# Reshaping a nanobody against UPF0102 protein CFX1CAM_1078

Our target is UPF0102 protein CFX1CAM_1078, from Chloroflexota.

Target sequence: MTYQKRIGKIGEAIAAKHLASKGYQILDQNFTSRFGEIDLVALDKDCVAFVEVKTRTSVGFGHPEESITESKLEKLENTALLWLEAHPEAPDDWRIDVIAILLDHQDNLRELKHFVNTI

Starting nanobody, numbered sequentially along the chain: ELQLVESGGGLVQAGGSLTVSCAASGDVSNINVMGWSRQAPGKERELVAEIFRDGDKAYADTVKGRFTISRDNAKNTLYLQMNSLKPEDTAMYYCAAIVISGGQLRYHWGQGTQVTVSG

Here is the predicted structure of the unmutated complex.
């Protein structure tokens, strides 16, 4: 498992715990479609949140950030729609959230920010 | 946009001391981590020291006990006090920040300040 995949999995676990602590129900994890993957699917009352989890570590490992492209957003939306088609029992209301996670060199959580309805 | 400007580099004899500074300006409100990295010719950039929003600090093993990172929040200025300098500390020193804003995790770097340790 690559370093980026390892810290990504740690970040996803932290994000899932965060959502659960805020009363979200985790409906799915790492849902994959022909268009892409969604890290977390969670229910916030009557709204399905499709959550992208972004995880980074300290300043020593980073390069200048490249922005999320419009192509990636379309893939997230298309994947979300496929999930909804597969789960007709889910509510009709949905959104895309981002959870940004900063870890230190020891993989301990230093910062978590939840951006609701980022799209 | 966040800008980082380093200063204070120069030539110093082995065993000497030097303080480098980094002035942050622009969109400074979302800085979660600031730190210093360095790059010697022909080598990869490496972490030197970092300071988190809560004031917690981390240092590379190669500089522990010799270097001190600090931040003046009123001036938005980061410092690196370097004592007991060795020729192997010769490098371009870069100020860095991690910003979490708008669903993005972004690394920012300054242009660097040269530290040269002779003798």
């Amino acid at each position: 498992m690559t370093y980026q995949k390892r810290i990504g999995k740690i970040g996803e676990a932290i994000a899932a715990k965060h959502l659960a602590s805020k009363g979200y129900q985790i409906l799915d994890q790492n849902f994959t479609s022909r268009f892409g993957e969604i890290d977390l699917v969670a229910l916030d009352k009557d709204c399905v949140a499709f959550v992208e989890v972004k995880t980074r570590t300290s300043v020593g490992f980073g390069h200048p950030e490249e922005s999320i492209t419009e192509s990636k957003l379309e893939k997230l939306e298309n994947t979300a729609l496929l999930w909804l088609e597969a789960h007709p029992e889910a509510p009709d209301d949905w959104r895309i959230d981002v959870i940004a996670i900063l870890l230190d060199h020891q993989d301990n959580l230093r910062e978590l920010k939840h951006f609701v309805n980022t799209i | 946009e966040l800008q980082l400007v380093e200063s204070g580099g120069g030539l110093v004899q082995a065993g000497g001391s030097l303080t480098v500074s980094c002035a942050a300006s622009g969109d400074v409100s979302n800085i979660n981590v600031m730190g210093w990295s360095r790059q010697a010719p022909g080598k990869e950039r490496e972490l030197v020291a970092e300071i988190f929003r809560d004031g917690d600090k981390a240092y590379a093993d190669t500089v522990k006990g010799r270097f001190t990172i600090s931040r003046d929040n009123a001036k938005n200025t980061l410092y690196l006090q370097m004592n007991s300098l060795k020729p192997e500390d010769t490098a371009m020193y870069y100020c860095a920040a991690i910003v979490i804003s708008g669903g993005q995790l972004r690394y920012h770097w300054g242009q660097g300040t040269q530290v040269t340790v002779s003798g």

Every structure and outcome here is a model's prediction, and none is an experimental measurement.

## CDR3 and CDR2 against the target's strands and loops

We begin with I100->Q in the binder's CDR3, where the isoleucine lies against target E111, K113 and F115. The predicted effect is negative, so the starting design remains our reference, the best design so far. The model cannot place the variant reliably; a polar amide may suit that surface less than a branched hydrocarbon does.

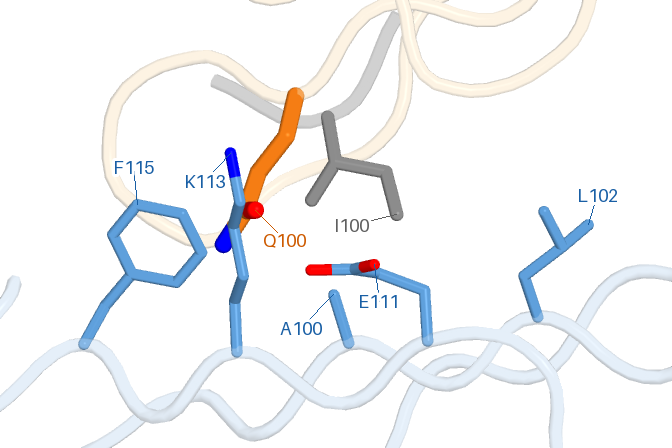
I100->Q overlaid on the reference pose, with the old side chain gray, the new one orange, and target E111, K113 and F115 blue. These views use one predicted model apiece and draw its polar contacts as dashes; some don't hold up in repeat predictions, and the text doesn't count them.

Round two is I98->Q/S101->I. Binder I98 rests on target S58, V59 and L102, while S101 only grazes target F115. By the model, this pair is less likely to bind. No dependable pose emerges, and although losing a hydrophobic contact is a plausible cost, we cannot separate the changes.

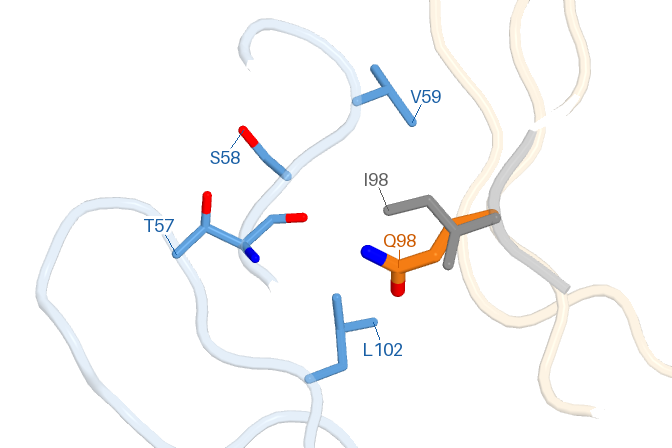
I98->Q overlaid on the reference pose, near target S58, V59 and L102.

Next comes F52->V/I98->Y, which alters that same isoleucine and the CDR2 ring touching target D104 and R110. The predicted effect is negative. Again we have no trustworthy pose, so removing one ring, crowding in another, or both could be responsible.

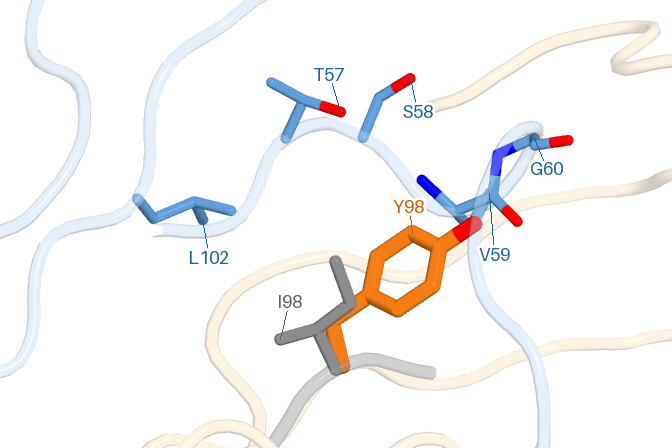
I98->Y overlaid on the reference pose, beside target S58, V59 and L102.

In round four, L105->D replaces a CDR3 leucine nestled among target K54, T55, R56 and A100. The model finds binding less likely and gives no reliable placement. Despite the positive charges nearby, this site probably prefers a nonpolar partner, since lysine and arginine also offer long carbon stems.

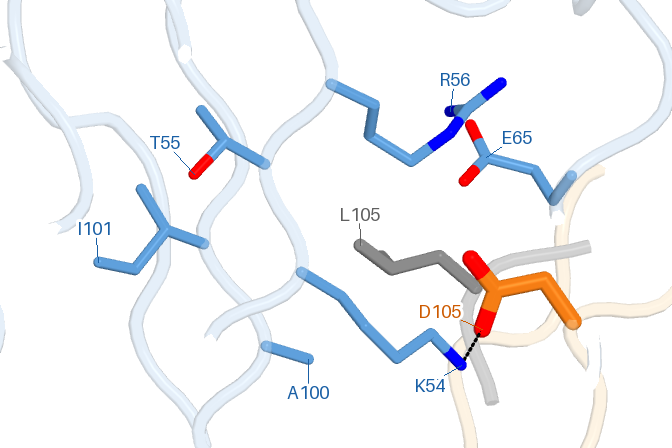
L105->D with target K54, T55, R56 and A100.

Now consider E50->K in CDR2. The glutamate touches target S58 and hydrogen-bonds to the backbone of target V59. Here the predicted effect is negative, and the pose is uncertain. Lysine's side chain cannot accept a hydrogen bond, which may be the trouble.

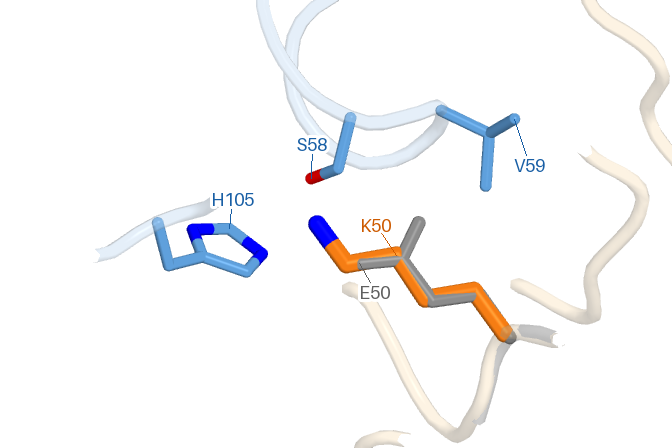
E50->K overlaid on the reference pose, near target S58, V59 and H105.

Round six, L105->F, returns to the leucine among target K54, T55, R56 and A100. The predicted effect is strongly positive, and this becomes the reference. The ring gives up T55, keeps the other partners and reaches target I101 and L102. It seems to fill a hydrophobic site more fully, which also fits the aspartate result.

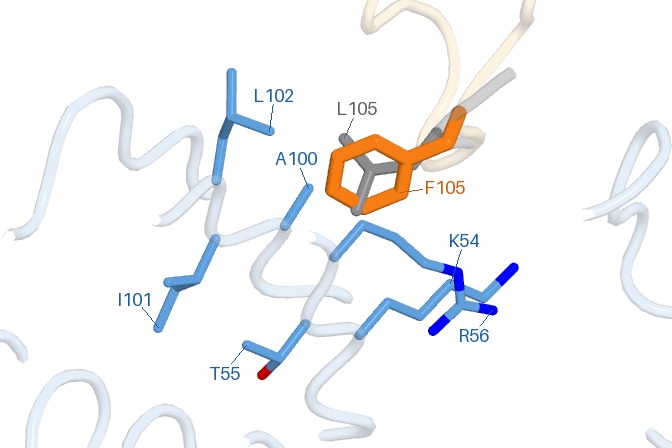
L105->F among target K54, R56, A100, I101 and L102.

With F105 in place, we try Y107->S in CDR3. The tyrosine hydrogen-bonds to the backbone of target T57 and leans on target G62. This variant is less likely to bind, by the model. Serine finds a hydrogen bond to target R56, apparently too little to replace the tyrosine's contacts.

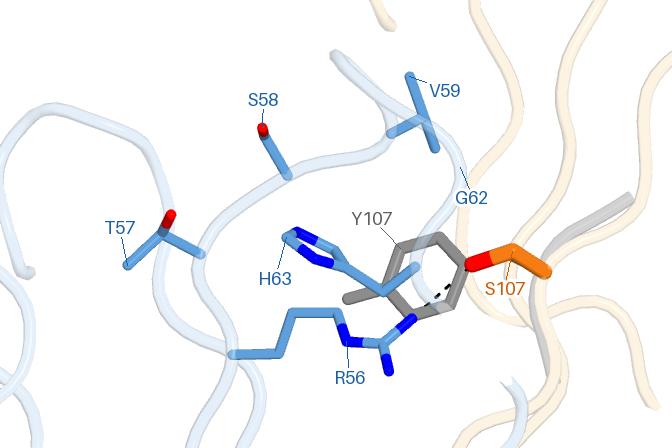
Y107->S near target R56, T57 and G62.

What about Y107->L, replacing that same tyrosine? The predicted effect is strongly negative. Leucine only brushes target R56, V59 and G62, and binder G103 loses its backbone hydrogen bond to target K54. Taken with serine, this suggests that the position benefits from a polar interaction.

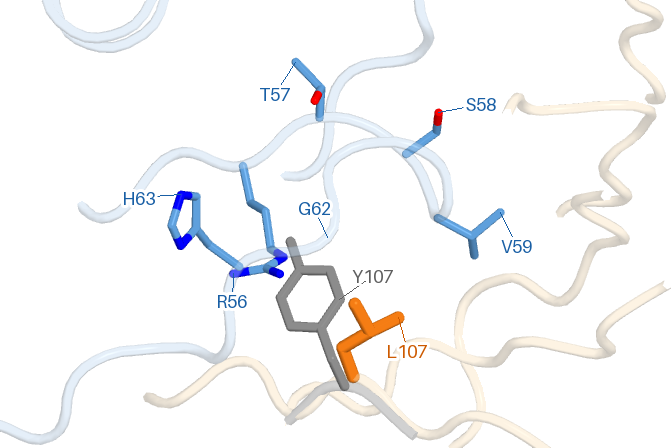
Y107->L near target R56, V59 and G62.

## Around target R110, E111 and K113

Round nine takes us to CDR1 with N32->A, where the asparagine hydrogen-bonds to target E111. The model makes this more likely to bind, and we carry it forward. Alanine now rests against E111; elsewhere, binder Q104 gains a hydrogen bond to target K54 and binder Y107 loses its bond to target T57. Perhaps the asparagine's bond adds little, though the contacts offer no clear explanation.

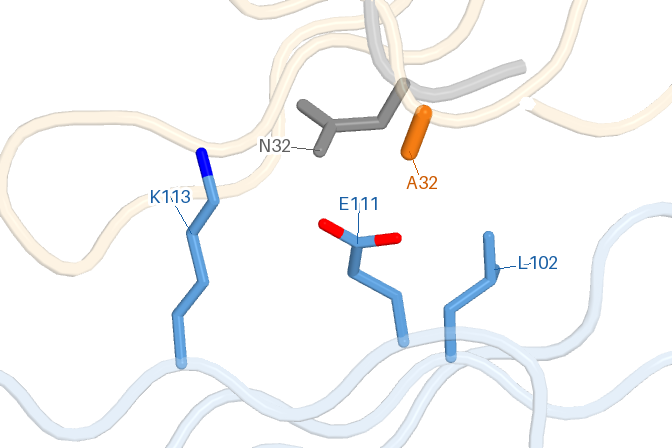
N32->A with target L102, E111 and K113.

On this reference we revisit I100->Q. The isoleucine touches target E111, K113 and F115 and makes a backbone hydrogen bond to K113. Binding becomes much less likely, by the model. Glutamine contacts only target A100 and F115, and binder A32, D54 and G103 all lose contacts. Isoleucine may therefore help seat several loops at once.

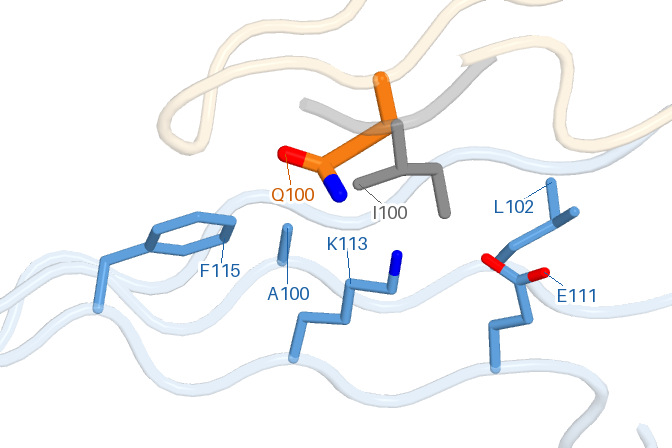
I100->Q with target A100, E111, K113 and F115.

Round eleven is D54->P/D56->L, at two CDR2 aspartates that each form a salt bridge with target R110. The predicted effect is negative. Proline makes no lasting contact, and leucine simply lies against the arginine. Leaving R110 without either acidic partner is a likely cost, although proline could also distort the loop.

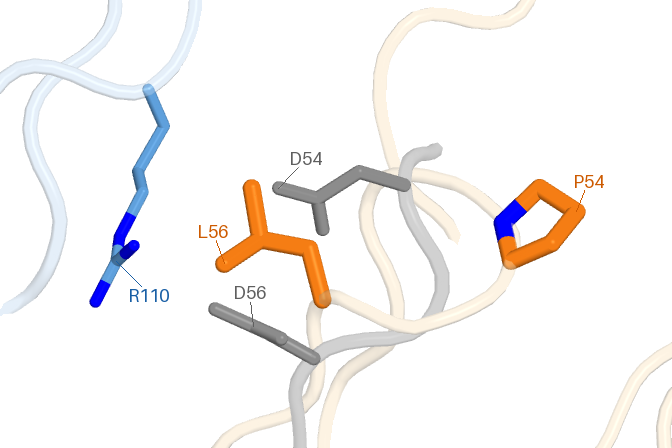
D54->P/D56->L beside target R110.

F52->Y adds a hydroxyl to the binder ring that meets target S58, D104 and R110. The predicted effect is about neutral, so the reference stands. Tyrosine keeps D104 and R110 but leaves S58, suggesting that the hydroxyl is tolerated without adding much.

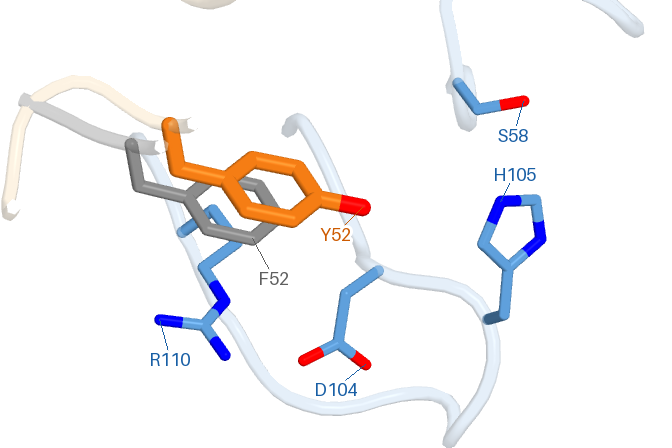
F52->Y with target S58, D104 and R110.

## From target K54 to I68, and across to CDR2

Round thirteen pairs E50->D/R106->E. Binder E50 currently hydrogen-bonds to target S58 and H105, while R106 in CDR3 has no consistent target partner. The model rates the pair less likely to bind. D50 keeps only the S58 bond, and E106 remains unengaged. Shorter reach may matter, but so may the charge reversal.

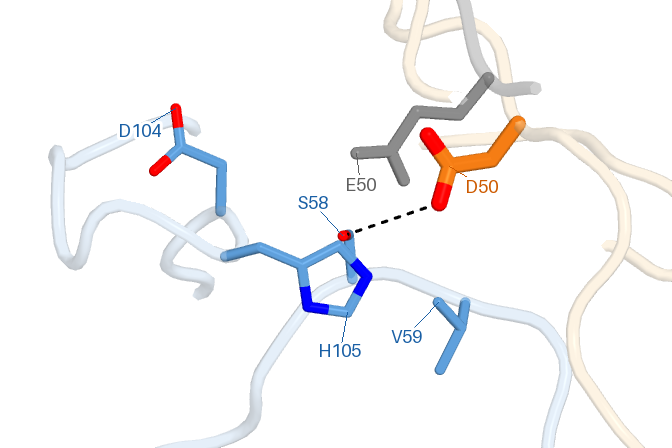
E50->D near target S58 and H105.

Next is G102->D/Q104->E in CDR3. The glycine skims target F115 and T118, and the glutamine hydrogen-bonds to target K54. Predicted binding is essentially unchanged, and we keep neither change. Binder D102 still only skims the surface, while E104 forms a salt bridge with K54. Either that bridge adds little here or the aspartate offsets it.

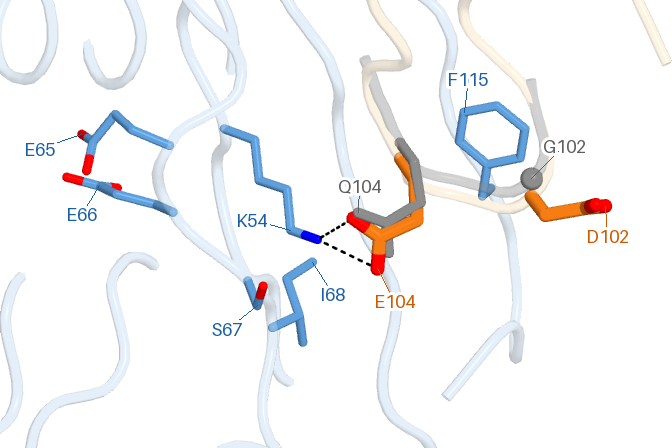
G102->D/Q104->E with target K54, S67 and F115.

In round fifteen we have V33->T/F52->R. The CDR1 valine touches target L102, and the phenylalanine meets target S58, D104 and R110. The predicted effect is large and negative. Threonine shifts to target V59. Arginine hydrogen-bonds to the target backbone at T57 and L103, but brings its positive charge close to R110. Repulsion, the loss of a nonpolar valine, or both may outweigh the new bonds.

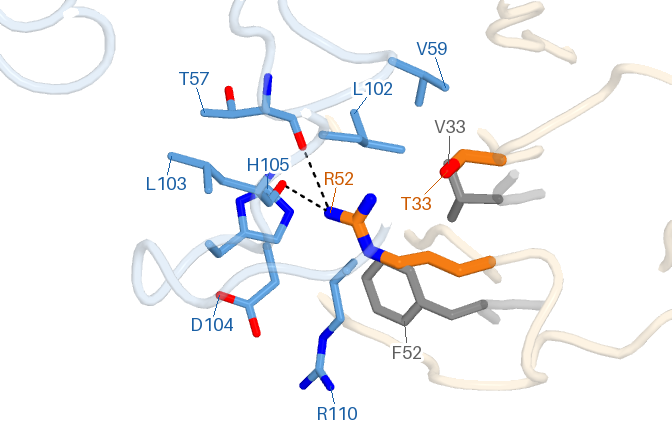
V33->T/F52->R among target T57, V59, L102, L103 and R110.

Now take I98->L/Y107->D. In the reference, the isoleucine touches target S58, and the tyrosine lies on target F61 and G62. This pair is more likely to bind, by the model, and becomes the reference. Leucine settles against target R56 and V59, while aspartate forms a salt bridge with R56 and a hydrogen bond to the backbone of target G60. Charge pairing may supply what serine and leucine lack at binder position 107, though neither change is tested alone.

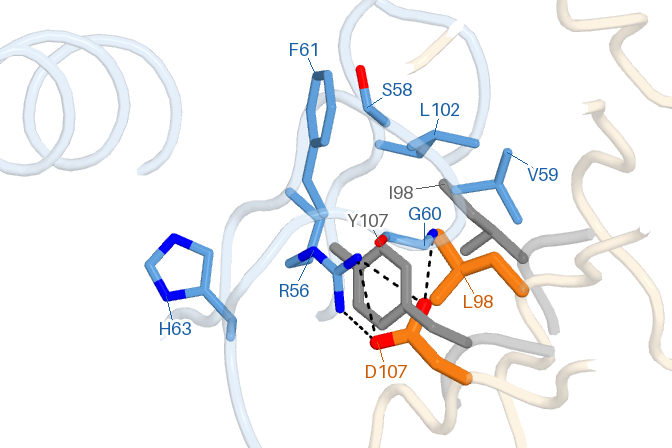
I98->L/Y107->D with target R56, S58, V59, G60 and F61.

Round seventeen is D56->S/Q104->E. Binder D56 lies against target R110 in a salt bridge, and Q104 now only grazes target K54 and E65. The predicted effect is positive, and we keep both changes. Serine stays against R110 with a hydrogen bond. Glutamate forms a salt bridge with K54, touches target S67 and hydrogen-bonds to the backbone of target I68. These richer contacts could explain the contrast with round fourteen, but the companion change and the reference differ too.

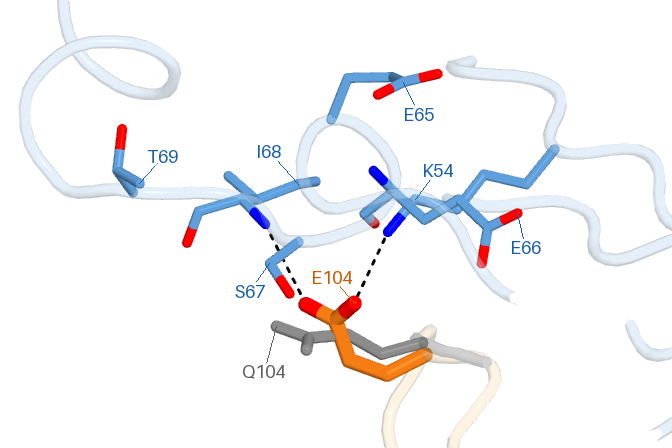
Q104->E with target K54, S67 and I68.

## The whole interface

Our best design carries N32->A/D56->S/I98->L/Q104->E/L105->F/Y107->D. By the model, it is far more likely to bind than the start, and its interface is confidently predicted.

Its sequence: ELQLVESGGGLVQAGGSLTVSCAASGDVSNIAVMGWSRQAPGKERELVAEIFRDGSKAYADTVKGRFTISRDNAKNTLYLQMNSLKPEDTAMYYCAALVISGGEFRDHWGQGTQVTVSG

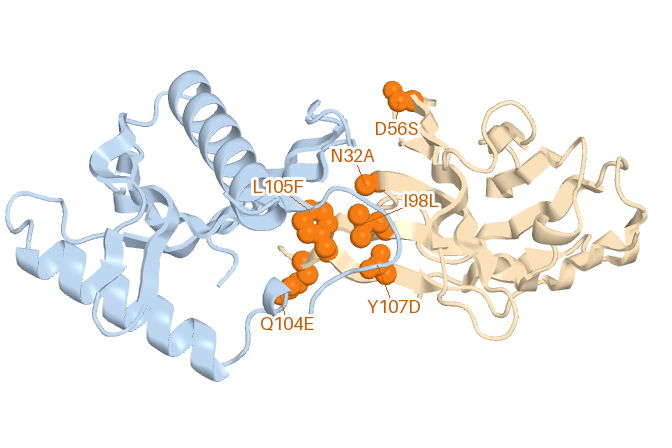
The final complex, with the target pale blue, the binder pale orange and side chains that differ from the start as orange spheres.

So what does this target want? The predictions favor a hydrophobic center in the binder's CDR3. Phenylalanine at 105, against target A100 and I101, and isoleucine at 100, against target K113 and F115, have the clearest support. Leucine at 98 fits alongside them, and in CDR1 alanine is preferred to asparagine at 32.

Around that center, they favor binder acids facing the target's positive charges: D107 with R56, E104 with K54, and D54 with R110, although this evidence comes from paired changes. In CDR2 they also favor glutamate at 50, an aromatic ring at 52 and a polar side chain at 56.

They argue against glutamine at binder position 100, aspartate at 105, serine or leucine at 107 and lysine at 50. More tentatively, avoid stripping target R110 of both acidic partners or placing another positive charge beside it.